# Minibinder mutations against a DUF4393 domain-containing protein

The target is a DUF4393 domain-containing protein from Actinomycetota.

Target sequence: MRERGQELLEKSRDVWATDDRHPAFDRILDDLAPDEARILVMLLKNGPQPSVDIRTGGPVGMVSSQLIAPGLNMVGARAGLRHLDQVPSYLNNLFRLGLVWFSREALRDHMEYQVLEAQPDVLDAMHSVKFAKVVRRSIHLTPFGEEFVKQALVDEVTAESPELPEHDAPPEGAGD

Starting minibinder: SVEEFLEKIKGLPPDAQNFLENFVGFYPEKDKELLVEVAQEFIPDVTDETYIEVMSDLMDKFMERRRQ

The two are predicted to dock like this:
Amino acid sequence: MRERGQELLEKSRDVWATDDRHPAFDRILDDLAPDEARILVMLLKNGPQPSVDIRTGGPVGMVSSQLIAPGLNMVGARAGLRHLDQVPSYLNNLFRLGLVWFSREALRDHMEYQVLEAQPDVLDAMHSVKFAKVVRRSIHLTPFGEEFVKQALVDEVTAESPELPEHDAPPEGAGD
Amino acid sequence: SVEEFLEKIKGLPPDAQNFLENFVGFYPEKDKELLVEVAQEFIPDVTDETYIEVMSDLMDKFMERRRQ
């Protein structure tokens, strides 16, 4: 543990321009569950994902409210996961690794939330209390997370966007 | 300074410390300095129970500032 912590600190520098593989990426890859990797790839491909908190506490004049259901989302289904009940644990681990964050900003496309808010788990949470309030949020890859996915998970995959490697793609090592 | 910040965050919950260390370790120097500046406001609010939301609020602010 101490040696690995010291190694991380000694190698903390800008890796955006020159490194083929950052030491932290290797450690993340070793610890990353397959379903977590699928979530990351889905986030890179599809962009930020909608999420909602379901709260209660009264509609008017309430300063604080009770959180009934945190961070309900469709990430597991959209990433094709079989273990949807584990998605909260997956997202928290991805957060702990610095790869994602849970923004308080809603996505601009309201259709994303209409689909999400029609899901059975969201409807159940809303109907579990008399005065439900839906708080629209979003789930994002961090800039570190984007770089990790591009370099460690999809660097050898061309099926997602063939033109990116040939047209406006980030460097693939061609300049080396 | 980044070195002073790294010493300061050693007292935070392990997961919050890990989040911040990954950012400081892997971003350009300009982004590291911005992260350190933005993070100062949020560190006092970090606890075992709040760290996910506090770090997420930090990220919202960092990304807003970075776009400017």
């Amino acid at each position: 543990m101490r040696e690995r912590g010291q190694e991380l600190l000694e190698k903390s520098r800008d890796v955006w321009a020159t490194d083929d593989r950052h030491p932290a990426f290797d450690r993340i890859l070793d610890d990353l569950a397959p379903d977590e990797a699928r979530i990351l790839v889905m986030l890179l491909k599809n962009g930020p994902q909608p999420s909602v908190d379901i709260r209660t506490g009264g509609p008017v004049g309430m300063v604080s409210s009770q959180l009934i259901a945190p961070g309900l989302n469709m990430v597991g289904a959209r990433a094709g996961l079989r273990h949807l009940d584990q998605v909260p644990s997956y997202l928290n681990n991805l957060f702990r690794l610095g790869l994602v964050w849970f923004s308080r900003e809603a996505l601009r496309d309201h259709m994303e939330y209409q689909v999400l808010e029609a899901q059975p788990d969201v409807l159940d949470a809303m109907h579990s209390v008399k005065f439900a309030k839906v708080v629209r949020r979003s789930i994002h890859l961090t800039p570190f997370g984007e770089e990790f996915v591009k370099q460690a998970l999809v660097d050898e995959v061309t099926a997602e966007s063939p033109e990116l490697p040939e047209h406006d793609a980030p460097p693939e090592g061609a300049g080396d | 300074s980044v070195e002073e910040f790294l010493e300061k965050i050693k007292g935070l919950p392990p997961d919050a410390q890990n989040f911040l260390e990954n950012f400081v370790g892997f971003y350009p120097e300009k982004d590291k300095e911005l992260l350190v500046e933005v993070a100062q406001e949020f560190i006092p609010d970090v606890t075992d129970e709040t760290y996910i939301e506090v770090m997420s609020d930090l990220m919202d602010k960092f990304m807003e500032r970075r776009r400017q």

All structures and binding outcomes here are computed predictions, not measurements.

## Round 1: F26M and E53Y

In the starting design, the first reference, binder F26 packs against target H22 and F144, while binder E53 forms salt bridges with target R104 and R137. Incorporating F26M and E53Y is predicted to reduce affinity sharply. No reliable bound arrangement emerges, so the new contacts are unknown. Losing the ring, the charge or both could be responsible.

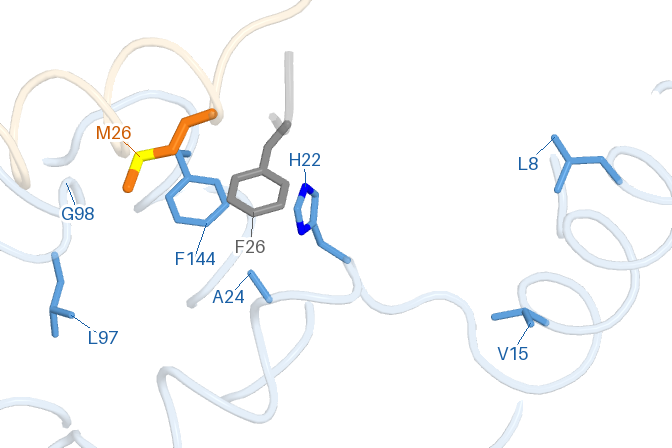
F26M with target residues including H22 and F144, showing the old side chain in gray, the new one in orange and the target in blue. Only one of the repeated predictions is pictured each time, with dashes for its possible hydrogen bonds; some don't hold up in repeat predictions, and the text doesn't count them.

## Round 2: E53D

E53D shortens the binder glutamate that pairs with target R104 and R137. Where this mutation is made, predicted affinity slips. The aspartate keeps only the bridge to R137. Its charge is unchanged, so it probably lacks the reach to serve both arginines.

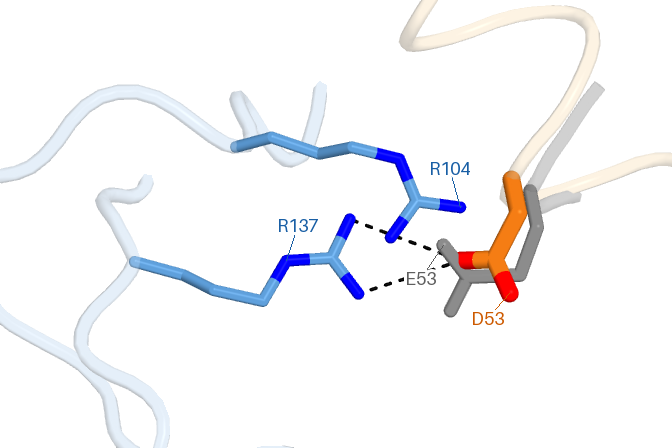
E53D with target R104 and R137.

## Round 3: F19K

Binder F19, in helix 2, rests against target F95 and G98. Swapped into the reference, F19K impairs modelled binding. The lysine only grazes target R96, and binder D15 stops packing against that arginine. A flexible cation is probably a poor substitute for a ring on this nonpolar patch, especially near another positive charge.

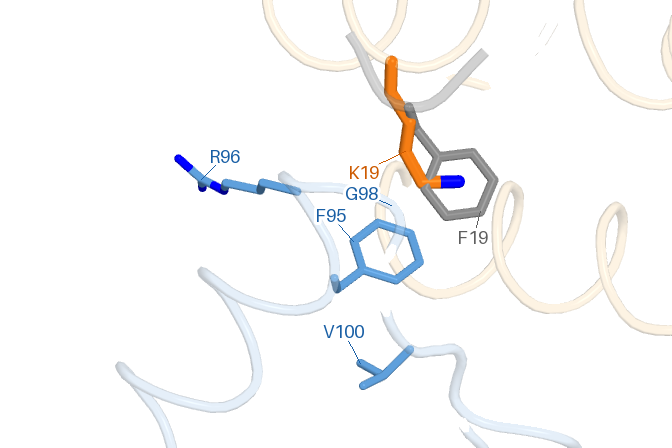
F19K with target F95, R96, G98 and V100.

## Round 4: Y51W and R67N

In binder helix 4, Y51 packs against target F95 and R67 brushes target E105. Incorporating Y51W and R67N is expected to reduce affinity. The tryptophan touches both F95 and R96 on the target, while the asparagine has no lasting contact. The larger ring may fit awkwardly, or the arginine's charge may be missed; the two effects cannot be separated.

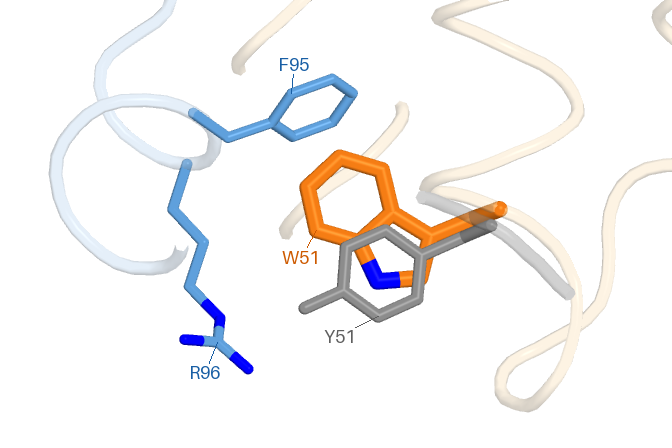
Y51W with target F95 and R96.

## Round 5: N18Q and G25S

In binder helix 2, N18 hydrogen-bonds to the backbone of target R96, and G25 lies at the fringe of target H22. Where N18Q and G25S are made, predicted affinity climbs, and this design becomes the reference. The glutamine only skims R96 and the serine only skims H22, so contacts do not explain the gain. Replacing glycine may steady the helix, and glutamine generally suits helices better than asparagine, but neither mutation is tested alone.

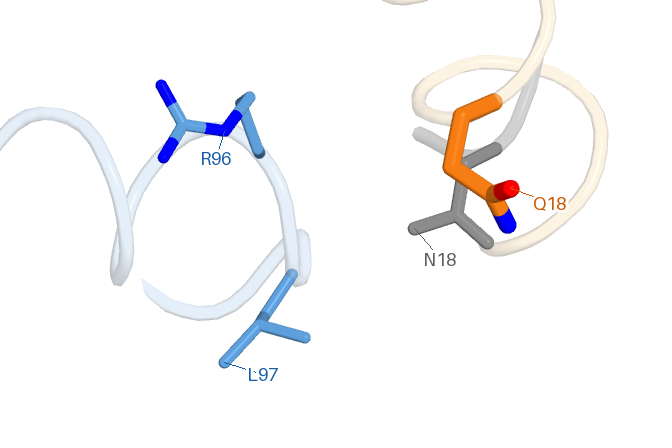
N18Q with target R96 and L97.

## Round 6: M63L

Binder M63, in helix 4, lies against target W101 and P143. Swapped into the reference, M63L severely impairs predicted binding. Leucine touches the same two residues, but binder Y27 loses its packing against target F144. The shorter, branched side chain may fit less easily than flexible methionine and unsettle neighboring contacts.

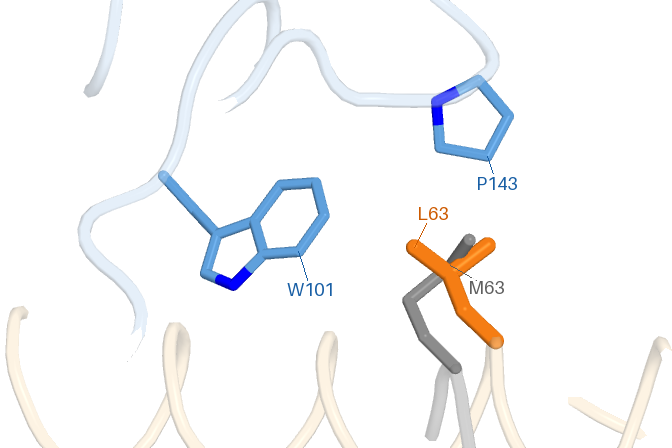
M63L with target W101 and P143.

## Round 7: E53W

Binder E53 bridges target R104 and R137, though it also sits near the like charge of target D53. Incorporating E53W is predicted to reduce affinity greatly. Tryptophan packs against R137, but both salt bridges vanish, as does the packing of binder Y27 on target F144. The paired charges appear to be worth far more than the added surface or any relief from repulsion.

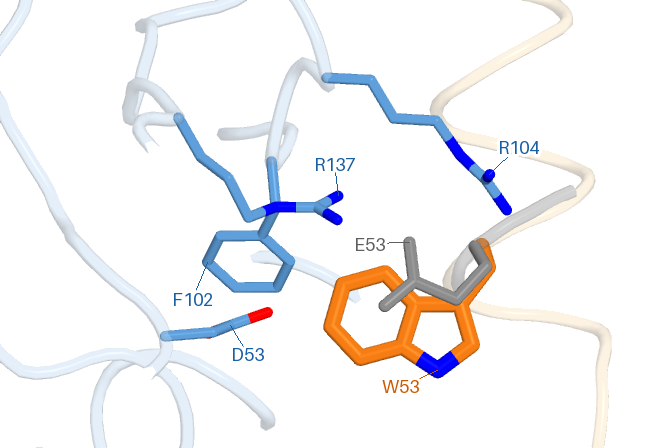
E53W with target D53, F102, R104 and R137.

## Round 8: M63E

M63E puts an acid in place of the binder methionine contacting target W101 and P143. With this mutation, modelled affinity slips. Glutamate keeps only W101. Binder N22 and F23 gain packing, but binder Y27 loses both its packing and its hydrogen bond to target F144, and binder M59 leaves target T142. Taken with round 6, this suggests that the site prefers a side chain that is both unbranched and nonpolar.

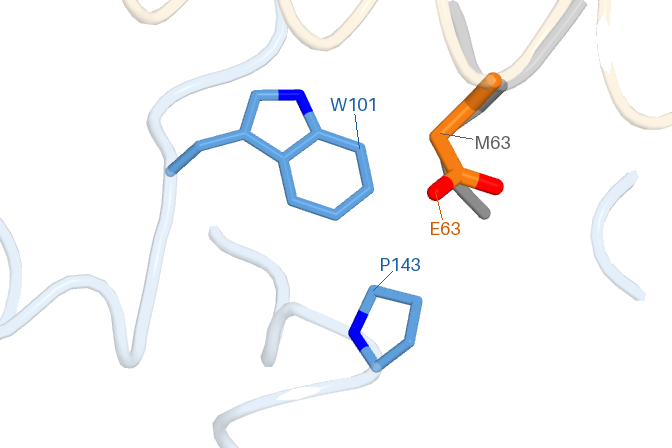
M63E with target W101 and P143.

## Round 9: D15E

Binder D15, in helix 2, packs against target R96. Swapped into the reference, D15E leaves predicted binding essentially unaltered and is not carried forward. Glutamate makes the same contact, so either acid seems to serve. Binder I52 gains packing on target N92, and binder R67 gains a salt bridge to target E105, with no evident benefit.

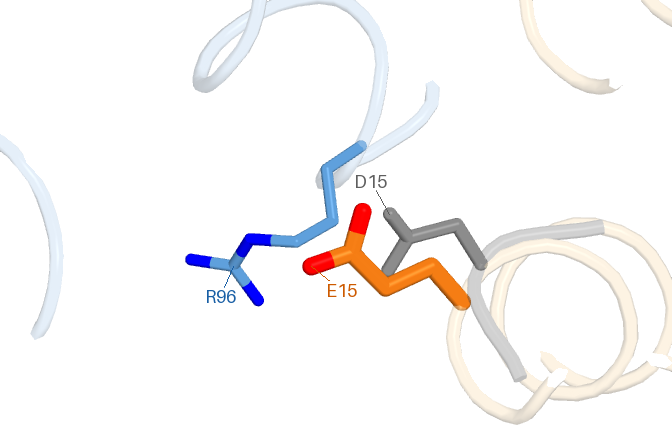
D15E with target R96.

## Round 10: N22Y

Binder N22, in helix 2, hydrogen-bonds to the backbone of target L97. Incorporating N22Y is expected to reduce affinity. Tyrosine trades that bond for packing against target A24, L97 and F144. Binder Q18, S25 and F26 also gain contacts, but binder Y27 no longer packs on F144. The added ring may crowd a spot better suited to a small amide.

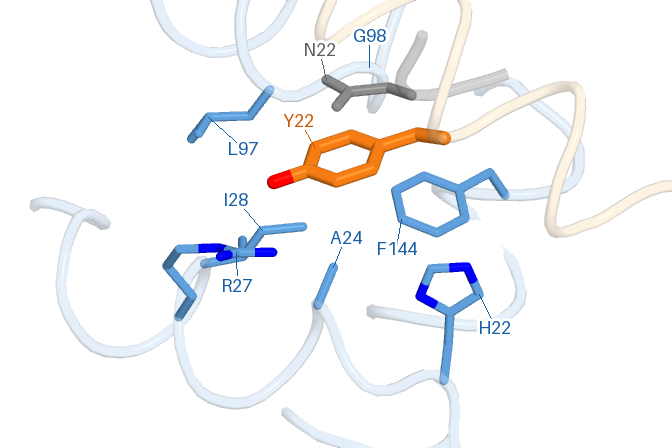
N22Y with target residues including A24, L97 and F144.

## Round 11: F26L

In the reference, binder F26 contacts target H22, A24 and F144. Where F26L is made, predicted affinity falls. Leucine keeps H22 and F144 but misses A24, and binder N22 loses its hydrogen bond to target L97. A broad, flat ring probably fills this partly aromatic site better than a smaller aliphatic group.

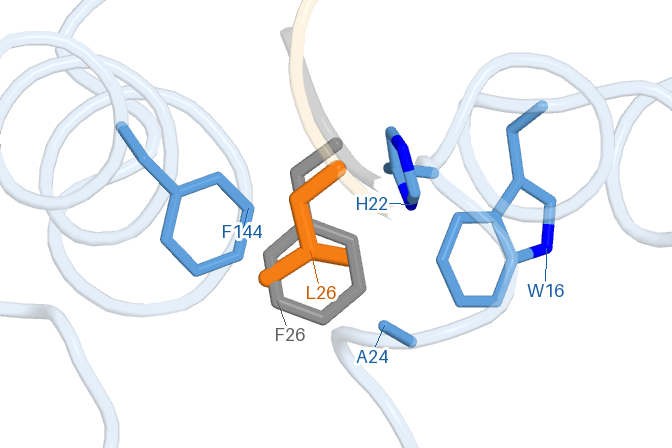
F26L with target W16, H22, A24 and F144.

## Round 12: N22G and I52V

Binder N22 bonds to the backbone of target L97, and binder I52, in helix 4, packs against target F95 and F102. Swapped into the reference, N22G and I52V badly impair modelled binding. Glycine makes no stable contact, while valine still touches both phenylalanines. A glycine that loosens helix 2 is a plausible cause, but thinner packing from valine could also contribute.

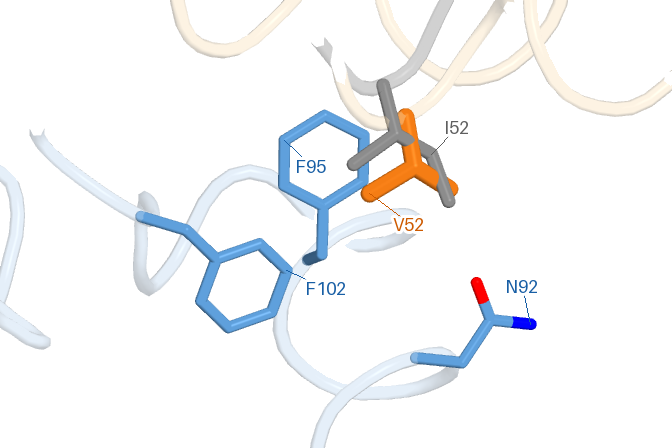
I52V with target N92, F95 and F102.

## Round 13: S56N

Binder S56, in helix 4, packs against target F102 and hydrogen-bonds to its backbone in a strand. Incorporating S56N is predicted to boost affinity, and the mutation joins the reference. Asparagine keeps both interactions, while binder D15, F19 and N22 lose contacts with target R96, G98 and L97, respectively. The amide may meet the strand with better geometry, but the contacts alone do not account for the improvement.

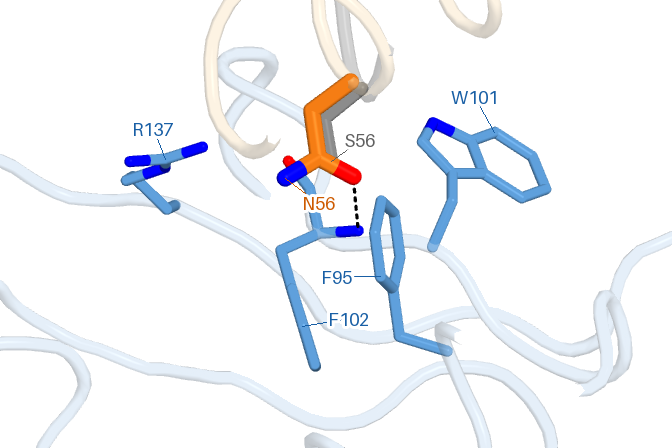
S56N with target F95, W101, F102 and R137.

## Round 14: F23Q

Binder F23, in helix 2, touches target T142 in the starting design but has no consistent contact in the current reference. Where F23Q is made, predicted affinity climbs, and this design takes over as the reference. Glutamine packs against target G98, T142 and F144. Binder D15 regains target R96, while binder F19 regains G98 and forms a backbone-to-backbone hydrogen bond with R96. The slimmer, polar side chain may let helix 2 settle closer.

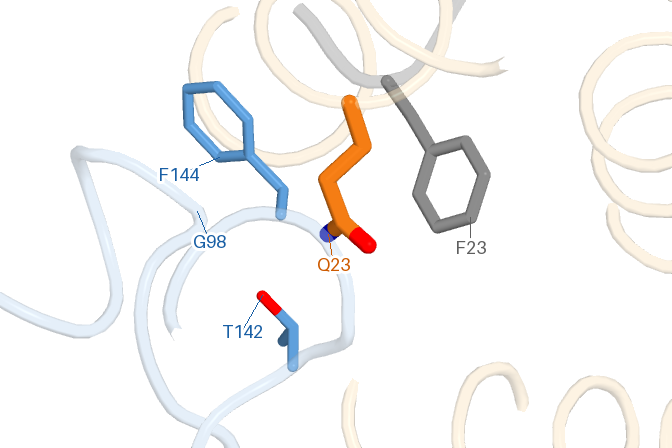
F23Q with target G98, T142 and F144.

## Round 15: N56D

Binder N56 packs against target F102 and bonds to its backbone. Swapped into the reference, N56D does not appreciably alter predicted binding, so asparagine stays. Aspartate keeps both interactions and adds a salt bridge to target R137. Binder I52 gains packing on F102, while binder Q23 loses target G98. The new bridge may add little because binder E53 already pairs with that arginine.

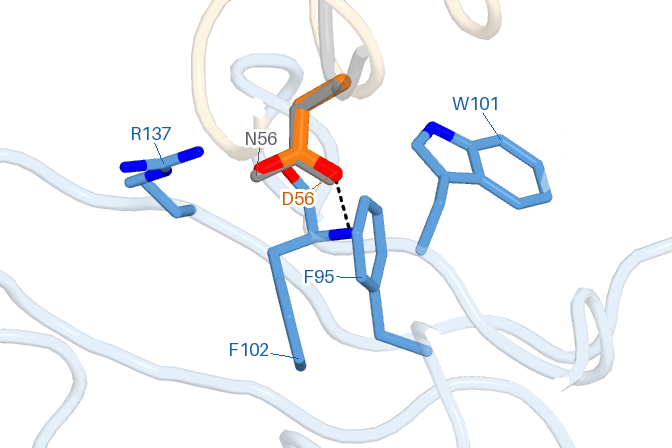
N56D with target F95, W101, F102 and R137.

## Round 16: Y27F and N56Q

Binder Y27, in a loop, packs against target P143 and F144 and hydrogen-bonds to the F144 backbone; binder N56 bonds to the backbone of target F102. Incorporating Y27F and N56Q is predicted to reduce affinity steeply. Phenylalanine, lacking the hydroxyl, keeps only P143. Glutamine still packs on F102 but bonds to target R137 instead. Binder Q23 gains a bond to target G98 but leaves F144, and binder F19 loses its bond to target R96. Each mutation gives up a hydrogen bond to the target backbone, and either loss could explain the drop.

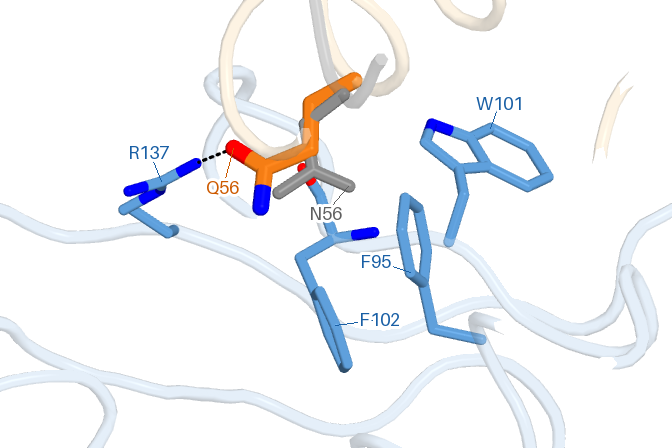
N56Q with target F95, W101, F102 and R137.

## The resulting design

The best design is the reference from round 14, carrying N18Q, F23Q, G25S and S56N. It is predicted to bind far better than the start, and its interface is modelled with confidence.

Final sequence: SVEEFLEKIKGLPPDAQQFLENQVSFYPEKDKELLVEVAQEFIPDVTDETYIEVMNDLMDKFMERRRQ

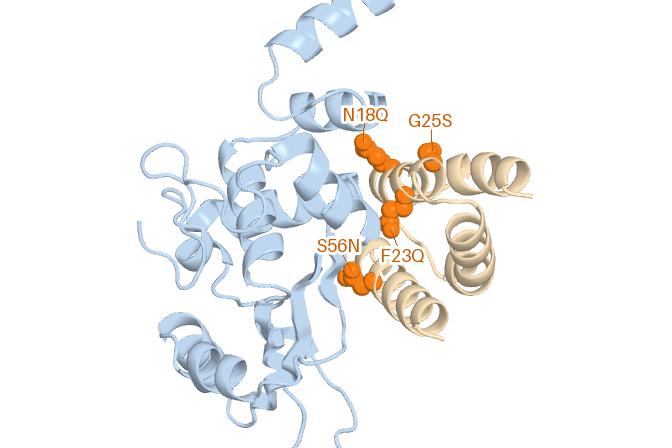
The final complex, with the target in pale blue, the binder in pale orange and side chains that differ from the start as orange spheres.

## What this target wants

Along binder helix 2 and the following loop, the predictions favor rings at F19, against target F95 and G98, and at F26, against target H22 and F144. They favor amides in between, with N22 at the backbone of target L97 and Q23 against target G98, T142 and F144. Tyrosine at binder position 27 looks worth keeping: every variant that loses its packing on F144 has weaker predicted binding, although none changes this position alone.

Along binder helix 4, the predictions favor glutamate at 53 to reach target R104 and R137, asparagine or aspartate at 56 for the backbone of target F102, and methionine at 63 against target W101 and P143. Binder M55 and M59 add nonpolar packing, and binder D57 and D60 add polar contacts with target residues between W101 and R104, but these four are untested.

The predictions disfavor lysine at binder position 19, tyrosine at 22, leucine at 26, a shorter acid or a bulky ring at 53, and leucine or glutamate at 63. Extra contacts alone, even salt bridges, do not reliably improve predicted binding.